Q: The target is a halobacterial output domain-containing protein, possibly just one domain of it: MSDSSEDGPTYHYTFDPSLQDPVYDVVETIADLEGVEVDELPSVHETVDGMVDNVFSNPPAPEAQVEVSFTYAGYRIRLHQDGNATFIKVA

The starting binder is a nanobody: EVQLVESGGGLVQPGRSLTLSCAASGFAVSEWITGWYRQAPGKQRELVAAIFDEITAYADSVKGRFTISRDNAKNSIYLQMNSLRPEDTALYYCAAAEPGRVQMRYWGQGTQVTVSS

This is the structural model for those sequences.
Amino acid sequence: MSDSSEDGPTYHYTFDPSLQDPVYDVVETIADLEGVEVDELPSVHETVDGMVDNVFSNPPAPEAQVEVSFTYAGYRIRLHQDGNATFIKVA
Amino acid sequence: EVQLVESGGGLVQPGRSLTLSCAASGFAVSEWITGWYRQAPGKQRELVAAIFDEITAYADSVKGRFTISRDNAKNSIYLQMNSLRPEDTALYYCAAAEPGRVQMRYWGQGTQVTVSS
Repeated sequence: MSDSSEDGPTYHYTFDPSLQDPVYDVVETIADLEGVEVDELPSVHETVDGMVDNVFSNPPAPEAQVEVSFTYAGYRIRLHQDGNATFIKVA
Repeated sequence: EVQLVESGGGLVQPGRSLTLSCAASGFAVSEWITGWYRQAPGKQRELVAAIFDEITAYADSVKGRFTISRDNAKNSIYLQMNSLRPEDTALYYCAAAEPGRVQMRYWGQGTQVTVSS
């Protein structure tokens, strides 16, 4: 996370990890935050989906949770395997 | 032929640092999902860190202490391990998979890290 901080606010959400497709949850959340429809946002690179699917597929223990970090649509996103996510708007 | 060769393991005291290296051949590290896993005795293998493109992942137990990095010119990935704890003791494996795979496909032989006074 950049500490030189032109960053805007940080938003916290909890997604349901059992409903599958946390990347789509990210897109919907940003659409809501920006007041737009999801089809107005750029497409997520398929590499994001592939990375999330790979690292979340085989958690070794209930306590061994993983966080994926990436940027998308002007946000820096931390997506946690338990469904918690943070969105930091980047200036 | 895909190969992954780890190095850099050893015995260190708690609080110290180590850097693990993984030399890859048979694919470009910039084009695949790569990462580090570890397995302690009696436990399941667990993800430590992974990198693909500009996307990183870390296990909660290491976030803030460990950093994965990639050197495309040397076709290598690294794990910088700071503030080591006894619970980091494990056999550390380098792993890789083609994009889109849900499981790592290729594995190194592992390098032992032991954190003990």

How does it sit, numbering each chain sequentially?

A: The structures and changes in binding described here are all predicted, not measured. The binder's CDR2 loop pairs backbone to backbone with a target strand, through Thr56 and Tyr58, and framework Asp60 extends the pairing. Binder Ile33, Leu47, Phe52, Ile55 and Ala57 cover a largely hydrophobic patch that includes the target's helical Thr47, Met51 and Val55.

Q: Trial 1 gives the binder glycine in place of Ala50, which grazes target Met51 and Val55, and leucine in place of CDR3's Arg101, whose backbone hydrogen-bonds to target Asn54. Does it gain or lose affinity?

A: It loses predicted affinity, so the start remains the incumbent. Leu101 keeps the backbone bond, while Gly50 brushes only target Met51. Losing a methyl may loosen the packing, but either mutation could be responsible.

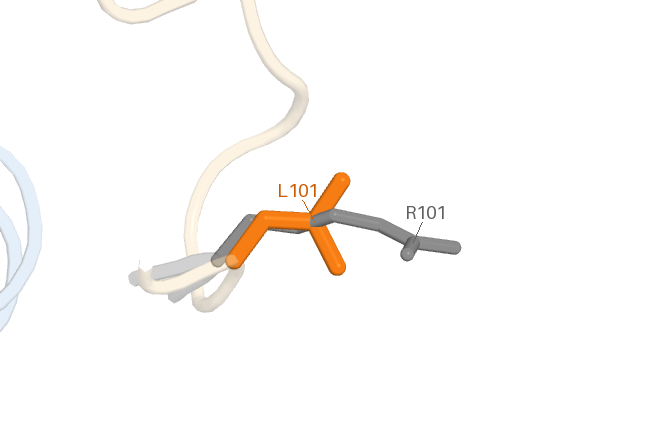
Leucine in place of binder Arg101, with the old side chain gray and the new one orange; target residues, blue in close-ups, are too distant to appear here. Throughout, dashed lines are the polar contacts of just the one model drawn; the description keeps to bonds found in a majority of the models.

Q: Ala59 in CDR2 lightly touches target Gln65 and Val66. Does threonine in its place cost any binding?

A: No, predicted binding holds, and the incumbent stays. Thr59 hydrogen-bonds to the backbone of target Gln65, perhaps only replacing a bond to water.

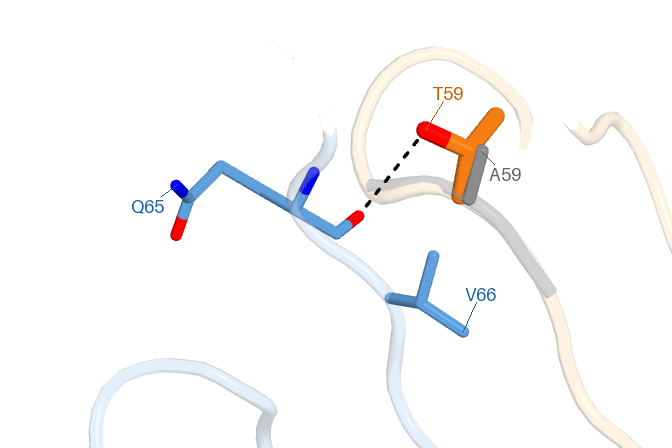
Threonine in place of binder Ala59, with target Gln65 and Val66.

Q: Phe52 in CDR2 rests against target Thr47. With isoleucine in its place, would the complex be more or less stable?

A: More stable, as modelled, and this becomes the incumbent. Ile52 contacts both Thr47 and Met51 of the target, and binder Asp53 gains a hydrogen bond to that threonine. A branched aliphatic side chain probably fits this helical surface better than the phenyl ring.

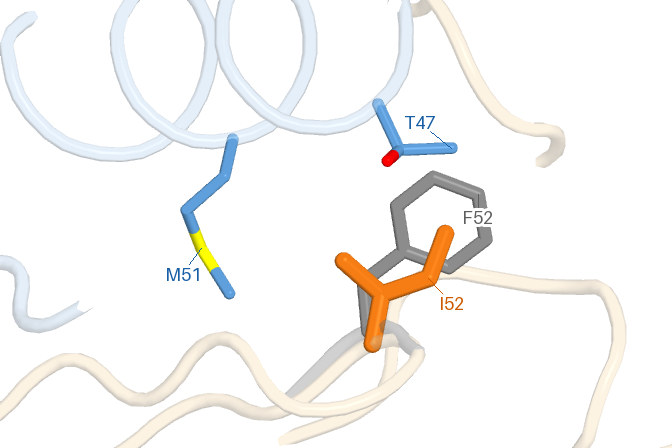
Isoleucine in place of binder Phe52, with target Thr47 and Met51.

Q: Ala50 in CDR2 now sits against target Met51. Methionine in its place would impair recognition: true or false?

A: True, predicted recognition suffers badly, so alanine stays. Met50 reaches target Met51, Asn54 and Val55, but binder Leu47 and Ala57 both lose contact with that valine. The longer side chain seems to crowd out its neighbours.

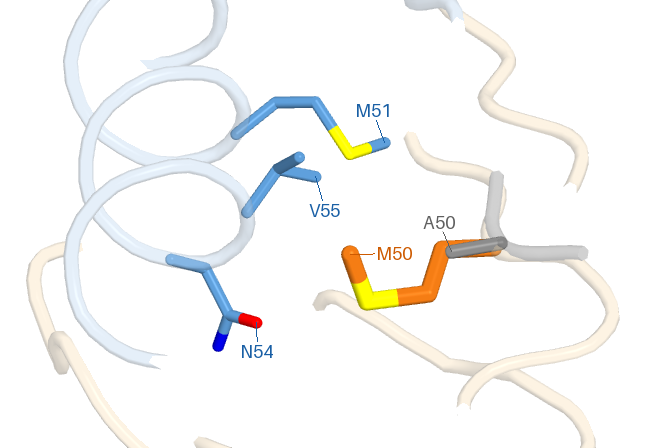
Methionine in place of binder Ala50, with target Met51, Asn54 and Val55.

Q: CDR1's Ile33 lies against target Met51 and Asn54, and CDR3's Gly100 skims target Gly50. What is the verdict on valine in place of Ile33 with aspartate in place of Gly100?

A: Detrimental in the prediction, so neither is kept. Val33 retains target Met51 but loses Asn54, and Asp100 finds no lasting partner. Shorter reach or the loss of glycine's flexibility could each explain it.

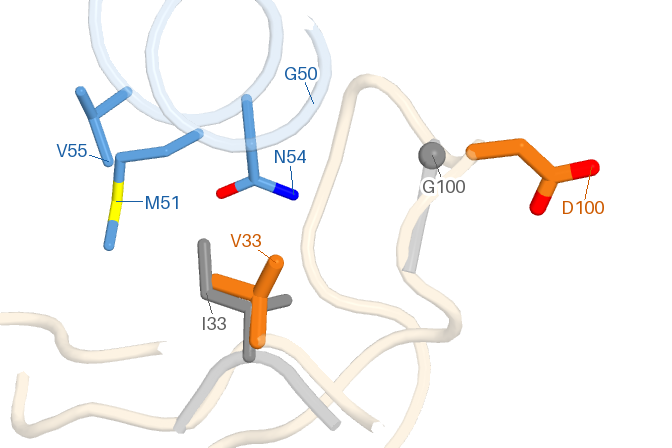
Valine in place of binder Ile33 and aspartate in place of Gly100, with target Gly50, Met51, Asn54 and Val55.

Q: Binder Thr56 and Arg101 bond through their backbones to target Ser69 and Asn54, respectively. Would isoleucine in place of Thr56 and glycine in place of Arg101 strengthen the grip?

A: No, computed binding stays roughly where it is, and the incumbent stands. Both bonds persist, presumably because neither needs a particular side chain.

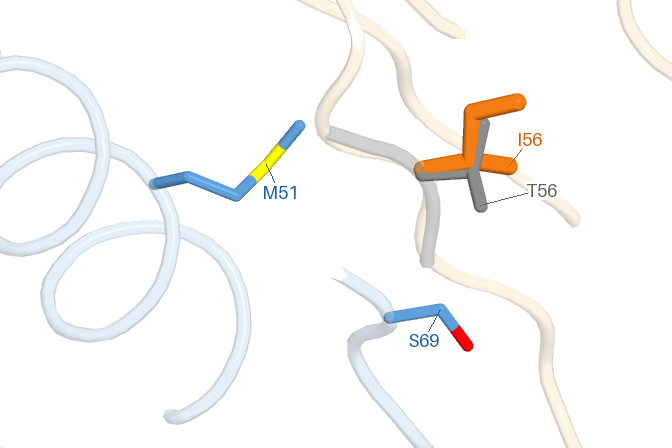
Isoleucine in place of binder Thr56, with target Met51 and Ser69.

Q: Trial 7 has valine in place of CDR2's Ile55, which nestles among target Thr47, Val48, Met51 and Phe70, and arginine in place of CDR3's Val102, which grazes target Asp53, Asn54 and Ser57. Is affinity gained or lost?

A: Predicted affinity is gained, and both mutations enter the incumbent. Binder Val55 keeps the same partners, and Arg102 leans on target Ser57. Binder Ala57 picks up target Met51 and binder Gln103 picks up target Asn58, though binder Asp53 loses its hydrogen bond. The smaller valine may let CDR2 settle closer, but the credit cannot be divided.

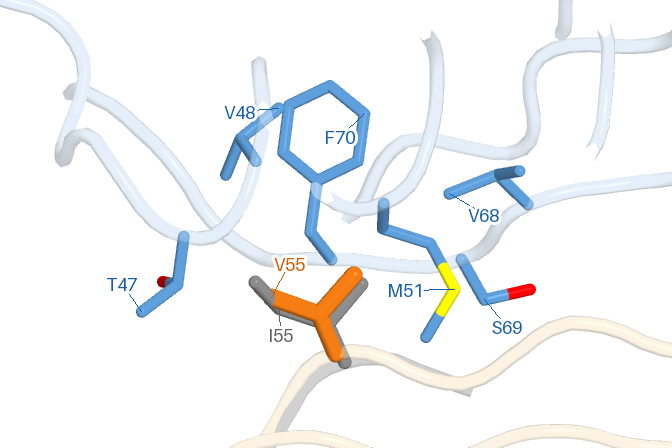
Valine in place of binder Ile55, with target Thr47, Val48, Met51, Val68, Ser69 and Phe70.

Q: Binder Asp53 rests on target Thr47, and binder Arg102 on target Ser57. Does glycine in place of Asp53, with tyrosine in place of Arg102, cost anything?

A: No cost is predicted, but no gain either, so the incumbent stays. Gly53 has no persistent contact, while Tyr102 lies against target Asp53 and makes a backbone bond to target Asn58. The effects may be small or may cancel.

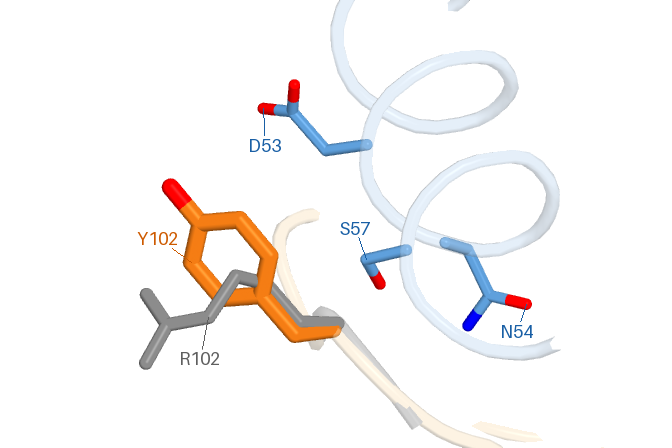
Tyrosine in place of binder Arg102, with target Asp53, Asn54 and Ser57.

Q: Binder Val55 contacts target Thr47, Val48, Met51 and Phe70. Would glutamate in its place make the complex more or less stable?

A: Far less stable, by prediction, and valine stays. No reliable bound arrangement emerges, so the new contacts are unknown. Burying a charge in this mostly nonpolar pocket is the likely penalty.

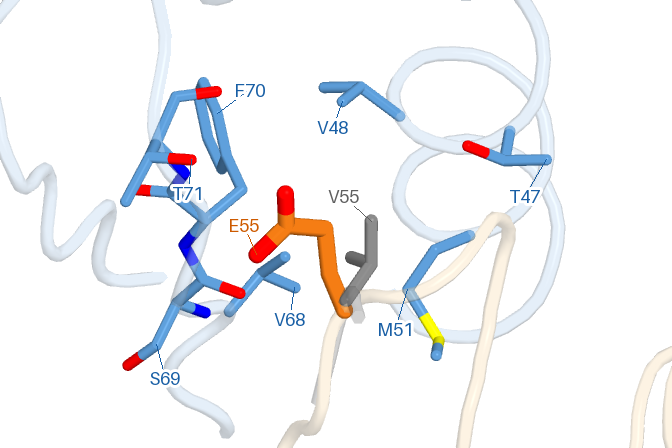
Glutamate in place of binder Val55, laid onto the incumbent's pose, with target Thr47, Val48, Met51, Val68, Ser69, Phe70 and Thr71.

Q: Binder Ile52 touches target Thr47 and Met51, and binder Tyr58 pairs backbones with target Glu67. Tyrosine in place of Ile52 plus phenylalanine in place of Tyr58 would impair recognition: true or false?

A: False, modelled recognition stays steady, and the incumbent remains. Tyr52 keeps both partners and adds target Gly50, Phe58 preserves the pairing, and binder Gln103 loses target Asn58. A ring can evidently fit at 52, at least in this combination, so isoleucine's earlier advantage is probably not just size.

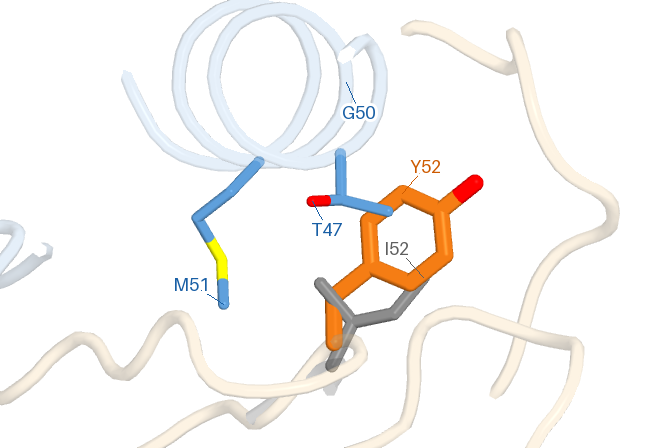
Tyrosine in place of binder Ile52, with target Thr47, Gly50 and Met51.

Q: What is the verdict on isoleucine in place of Ala50, which contacts target Met51, with leucine in place of Gln103, which contacts target Asn58?

A: Severely detrimental to predicted binding, and both are dropped. The binder cannot be placed with confidence. Crowding at 50 would agree with the methionine result, though Leu103 may contribute.

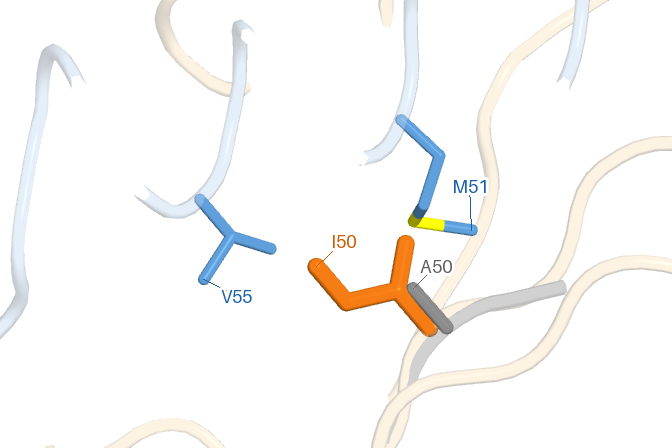
Isoleucine in place of binder Ala50, with target Met51 and Val55.

Q: Would arginine in place of binder Asp53, which sits against target Thr47, strengthen the grip?

A: No, it weakens the predicted grip, so aspartate stays. Arg53 forms a salt bridge with target Asp49 and bonds to the backbone of target Glu46, and further contacts appear nearby. However, binder Ile52 and Val55 lose target Thr47, and the valine also loses target Val48. The new polar pairings seem to draw CDR2 away from more valuable packing.

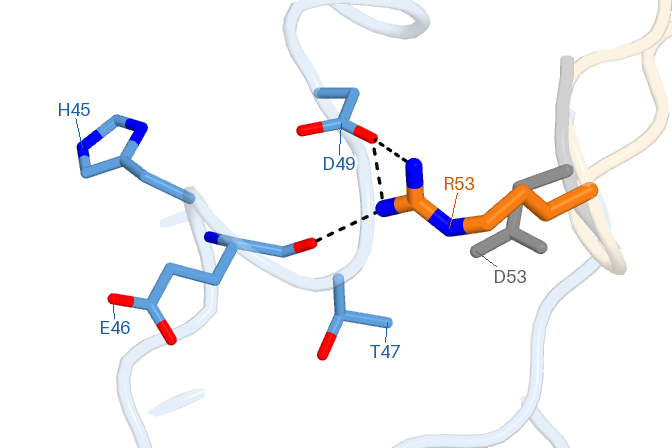
Arginine in place of binder Asp53, with target His45, Glu46, Thr47 and Asp49.

Q: In CDR2, Ile51 brushes target Met51, and Ala57 fits against target Met51, Val55 and Val68. With phenylalanine in place of Ile51 and valine in place of Ala57, does affinity rise or fall?

A: Expected affinity falls sharply, with no trustworthy pose, and the incumbent stands. Both mutations add bulk where there is probably little room, and either could be the cause.

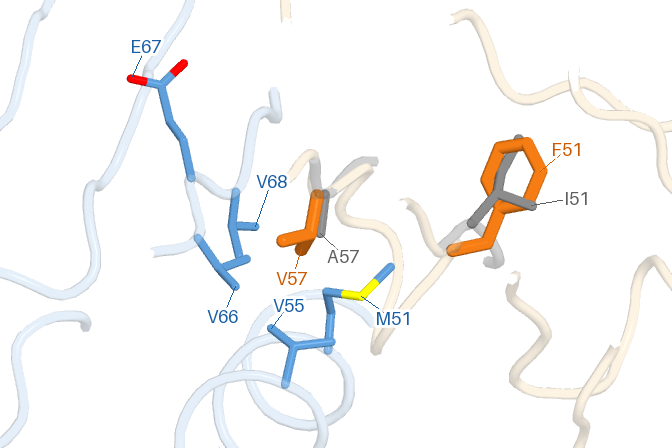
Valine in place of binder Ala57 and phenylalanine in place of Ile51, laid onto the incumbent's pose, with target Met51, Val55, Val66, Glu67 and Val68.

Q: Binder Arg102 and Gln103 lean on target Ser57 and Asn58, respectively. Is there a cost to glycine in place of Arg102 with threonine in place of Gln103?

A: No, computed binding holds, and the incumbent is unchanged. Thr103 keeps target Asn58, while Gly102 only skims target Asp53, Asn54 and Asn58. The arginine side chain appears dispensable.

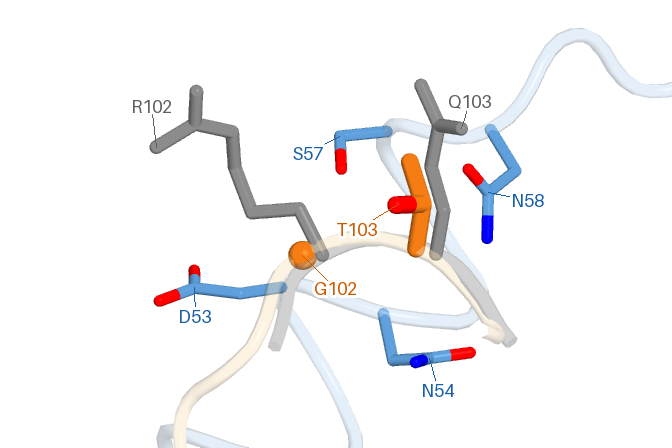
Glycine in place of binder Arg102 and threonine in place of Gln103, with target Asp53, Asn54, Ser57 and Asn58.

Q: In CDR3, Pro99 has no lasting target contact, and Arg101 has its backbone bond to target Asn54. With valine in place of Pro99 and glutamine in place of Arg101, is the complex more or less stable?

A: More stable in the prediction, making this the incumbent. Val99 reaches target Glu46 and Gln101 keeps the backbone bond, while binder Gln103 loses target Asn58. New packing or a loop freed from proline's constraint may help, but neither mutation is tested alone.

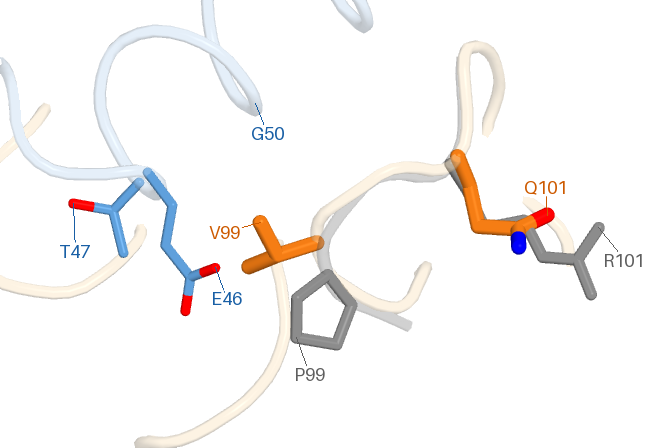
Glutamine in place of binder Arg101 and valine in place of Pro99, with target Glu46, Thr47 and Gly50.

Q: Binder Tyr58 pairs with the backbone of target Glu67. Histidine in its place would impair recognition: true or false?

A: False, predicted recognition is steady, and tyrosine stays. His58 keeps the pairing, as phenylalanine does, suggesting that the backbone matters more than the choice of ring.

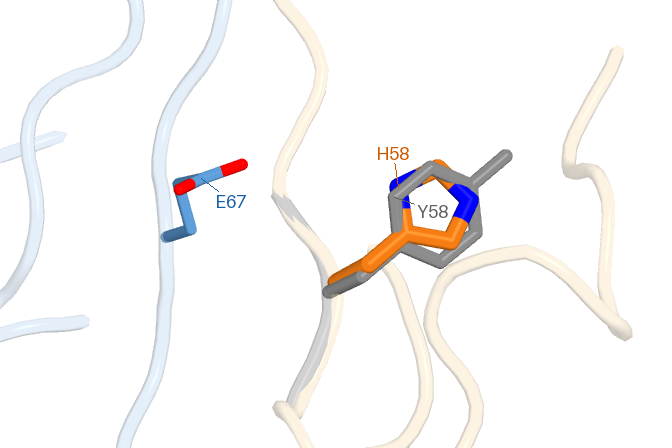
Histidine in place of binder Tyr58, with target Glu67.

Q: Binder Arg102 now only grazes target Asp53, Asn54 and Ser57. What is the verdict on serine in its place?

A: Neutral, as modelled, so arginine stays. Ser102 brushes the same residues plus target Asn58, consistent with a tolerant position at the rim.

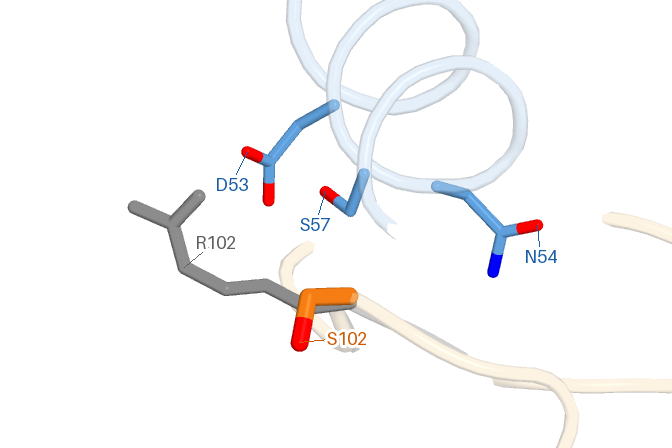
Serine in place of binder Arg102, with target Asp53, Asn54 and Ser57.

Q: Glu54 in CDR2 just reaches target Ser69. Would arginine in its place tighten the grip?

A: No, predicted binding hardly moves, and the incumbent stays. Arg54 only skims target Ser69 and Phe70, probably too peripheral for the charge reversal to matter.

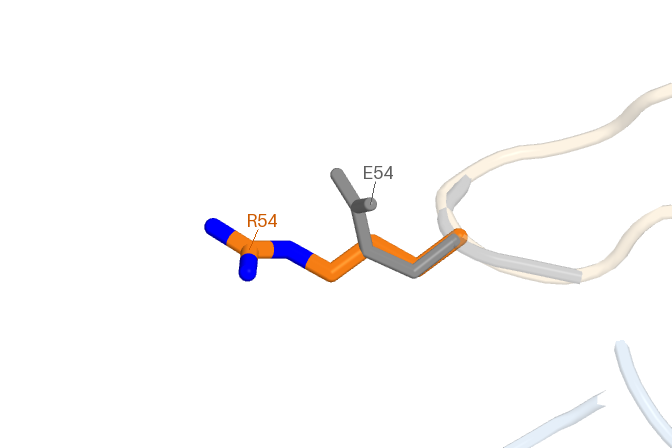
Arginine in place of binder Glu54, with no target residue near enough to draw.

Q: Which design ranks highest overall?

A: The one with isoleucine in place of Phe52, valine in place of Ile55, valine in place of Pro99, glutamine in place of Arg101 and arginine in place of Val102. It is predicted to bind far better than the start, with a confidently modelled interface.

Its sequence is: EVQLVESGGGLVQPGRSLTLSCAASGFAVSEWITGWYRQAPGKQRELVAAIIDEVTAYADSVKGRFTISRDNAKNSIYLQMNSLRPEDTALYYCAAAEVGQRQMRYWGQGTQVTVSS

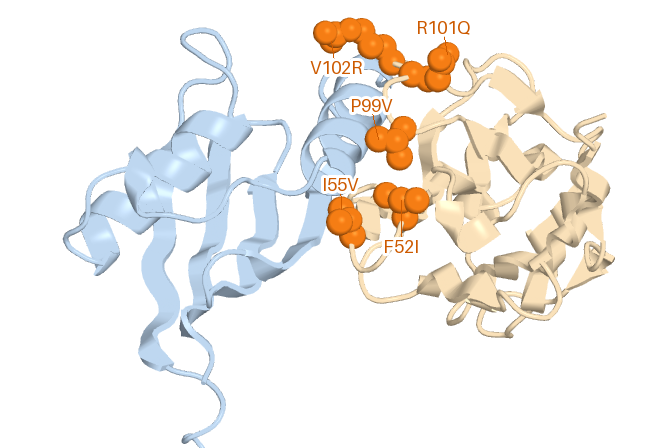
The whole final complex, with the target pale blue, the binder pale orange and the side chains that differ from the start as orange spheres.

Q: What does this target want from a binder?

A: The predictions favor snug nonpolar packing around target Met51, supplied by binder Ile33, Leu47, Ala50, Ile52, Val55 and Ala57. They prefer alanine at binder position 50 and probably 57, isoleucine over phenylalanine at 52, and a compact hydrophobic residue at 55. In CDR3, they favor Val99 and Gln101 as a pair.

The favored design also keeps binder positions 56, 58 and 60 paired with the target strand, plus a salt bridge from binder Lys63 to target Glu67. Binder positions 54, 56, 58, 59 and 102 tolerate the alternatives tried.

The predictions argue against bulk at binder position 50, enlarging 51 and 57 together, a negative charge at 55, and arginine at 53. Extra contacts do not appear to pay when they displace the central packing.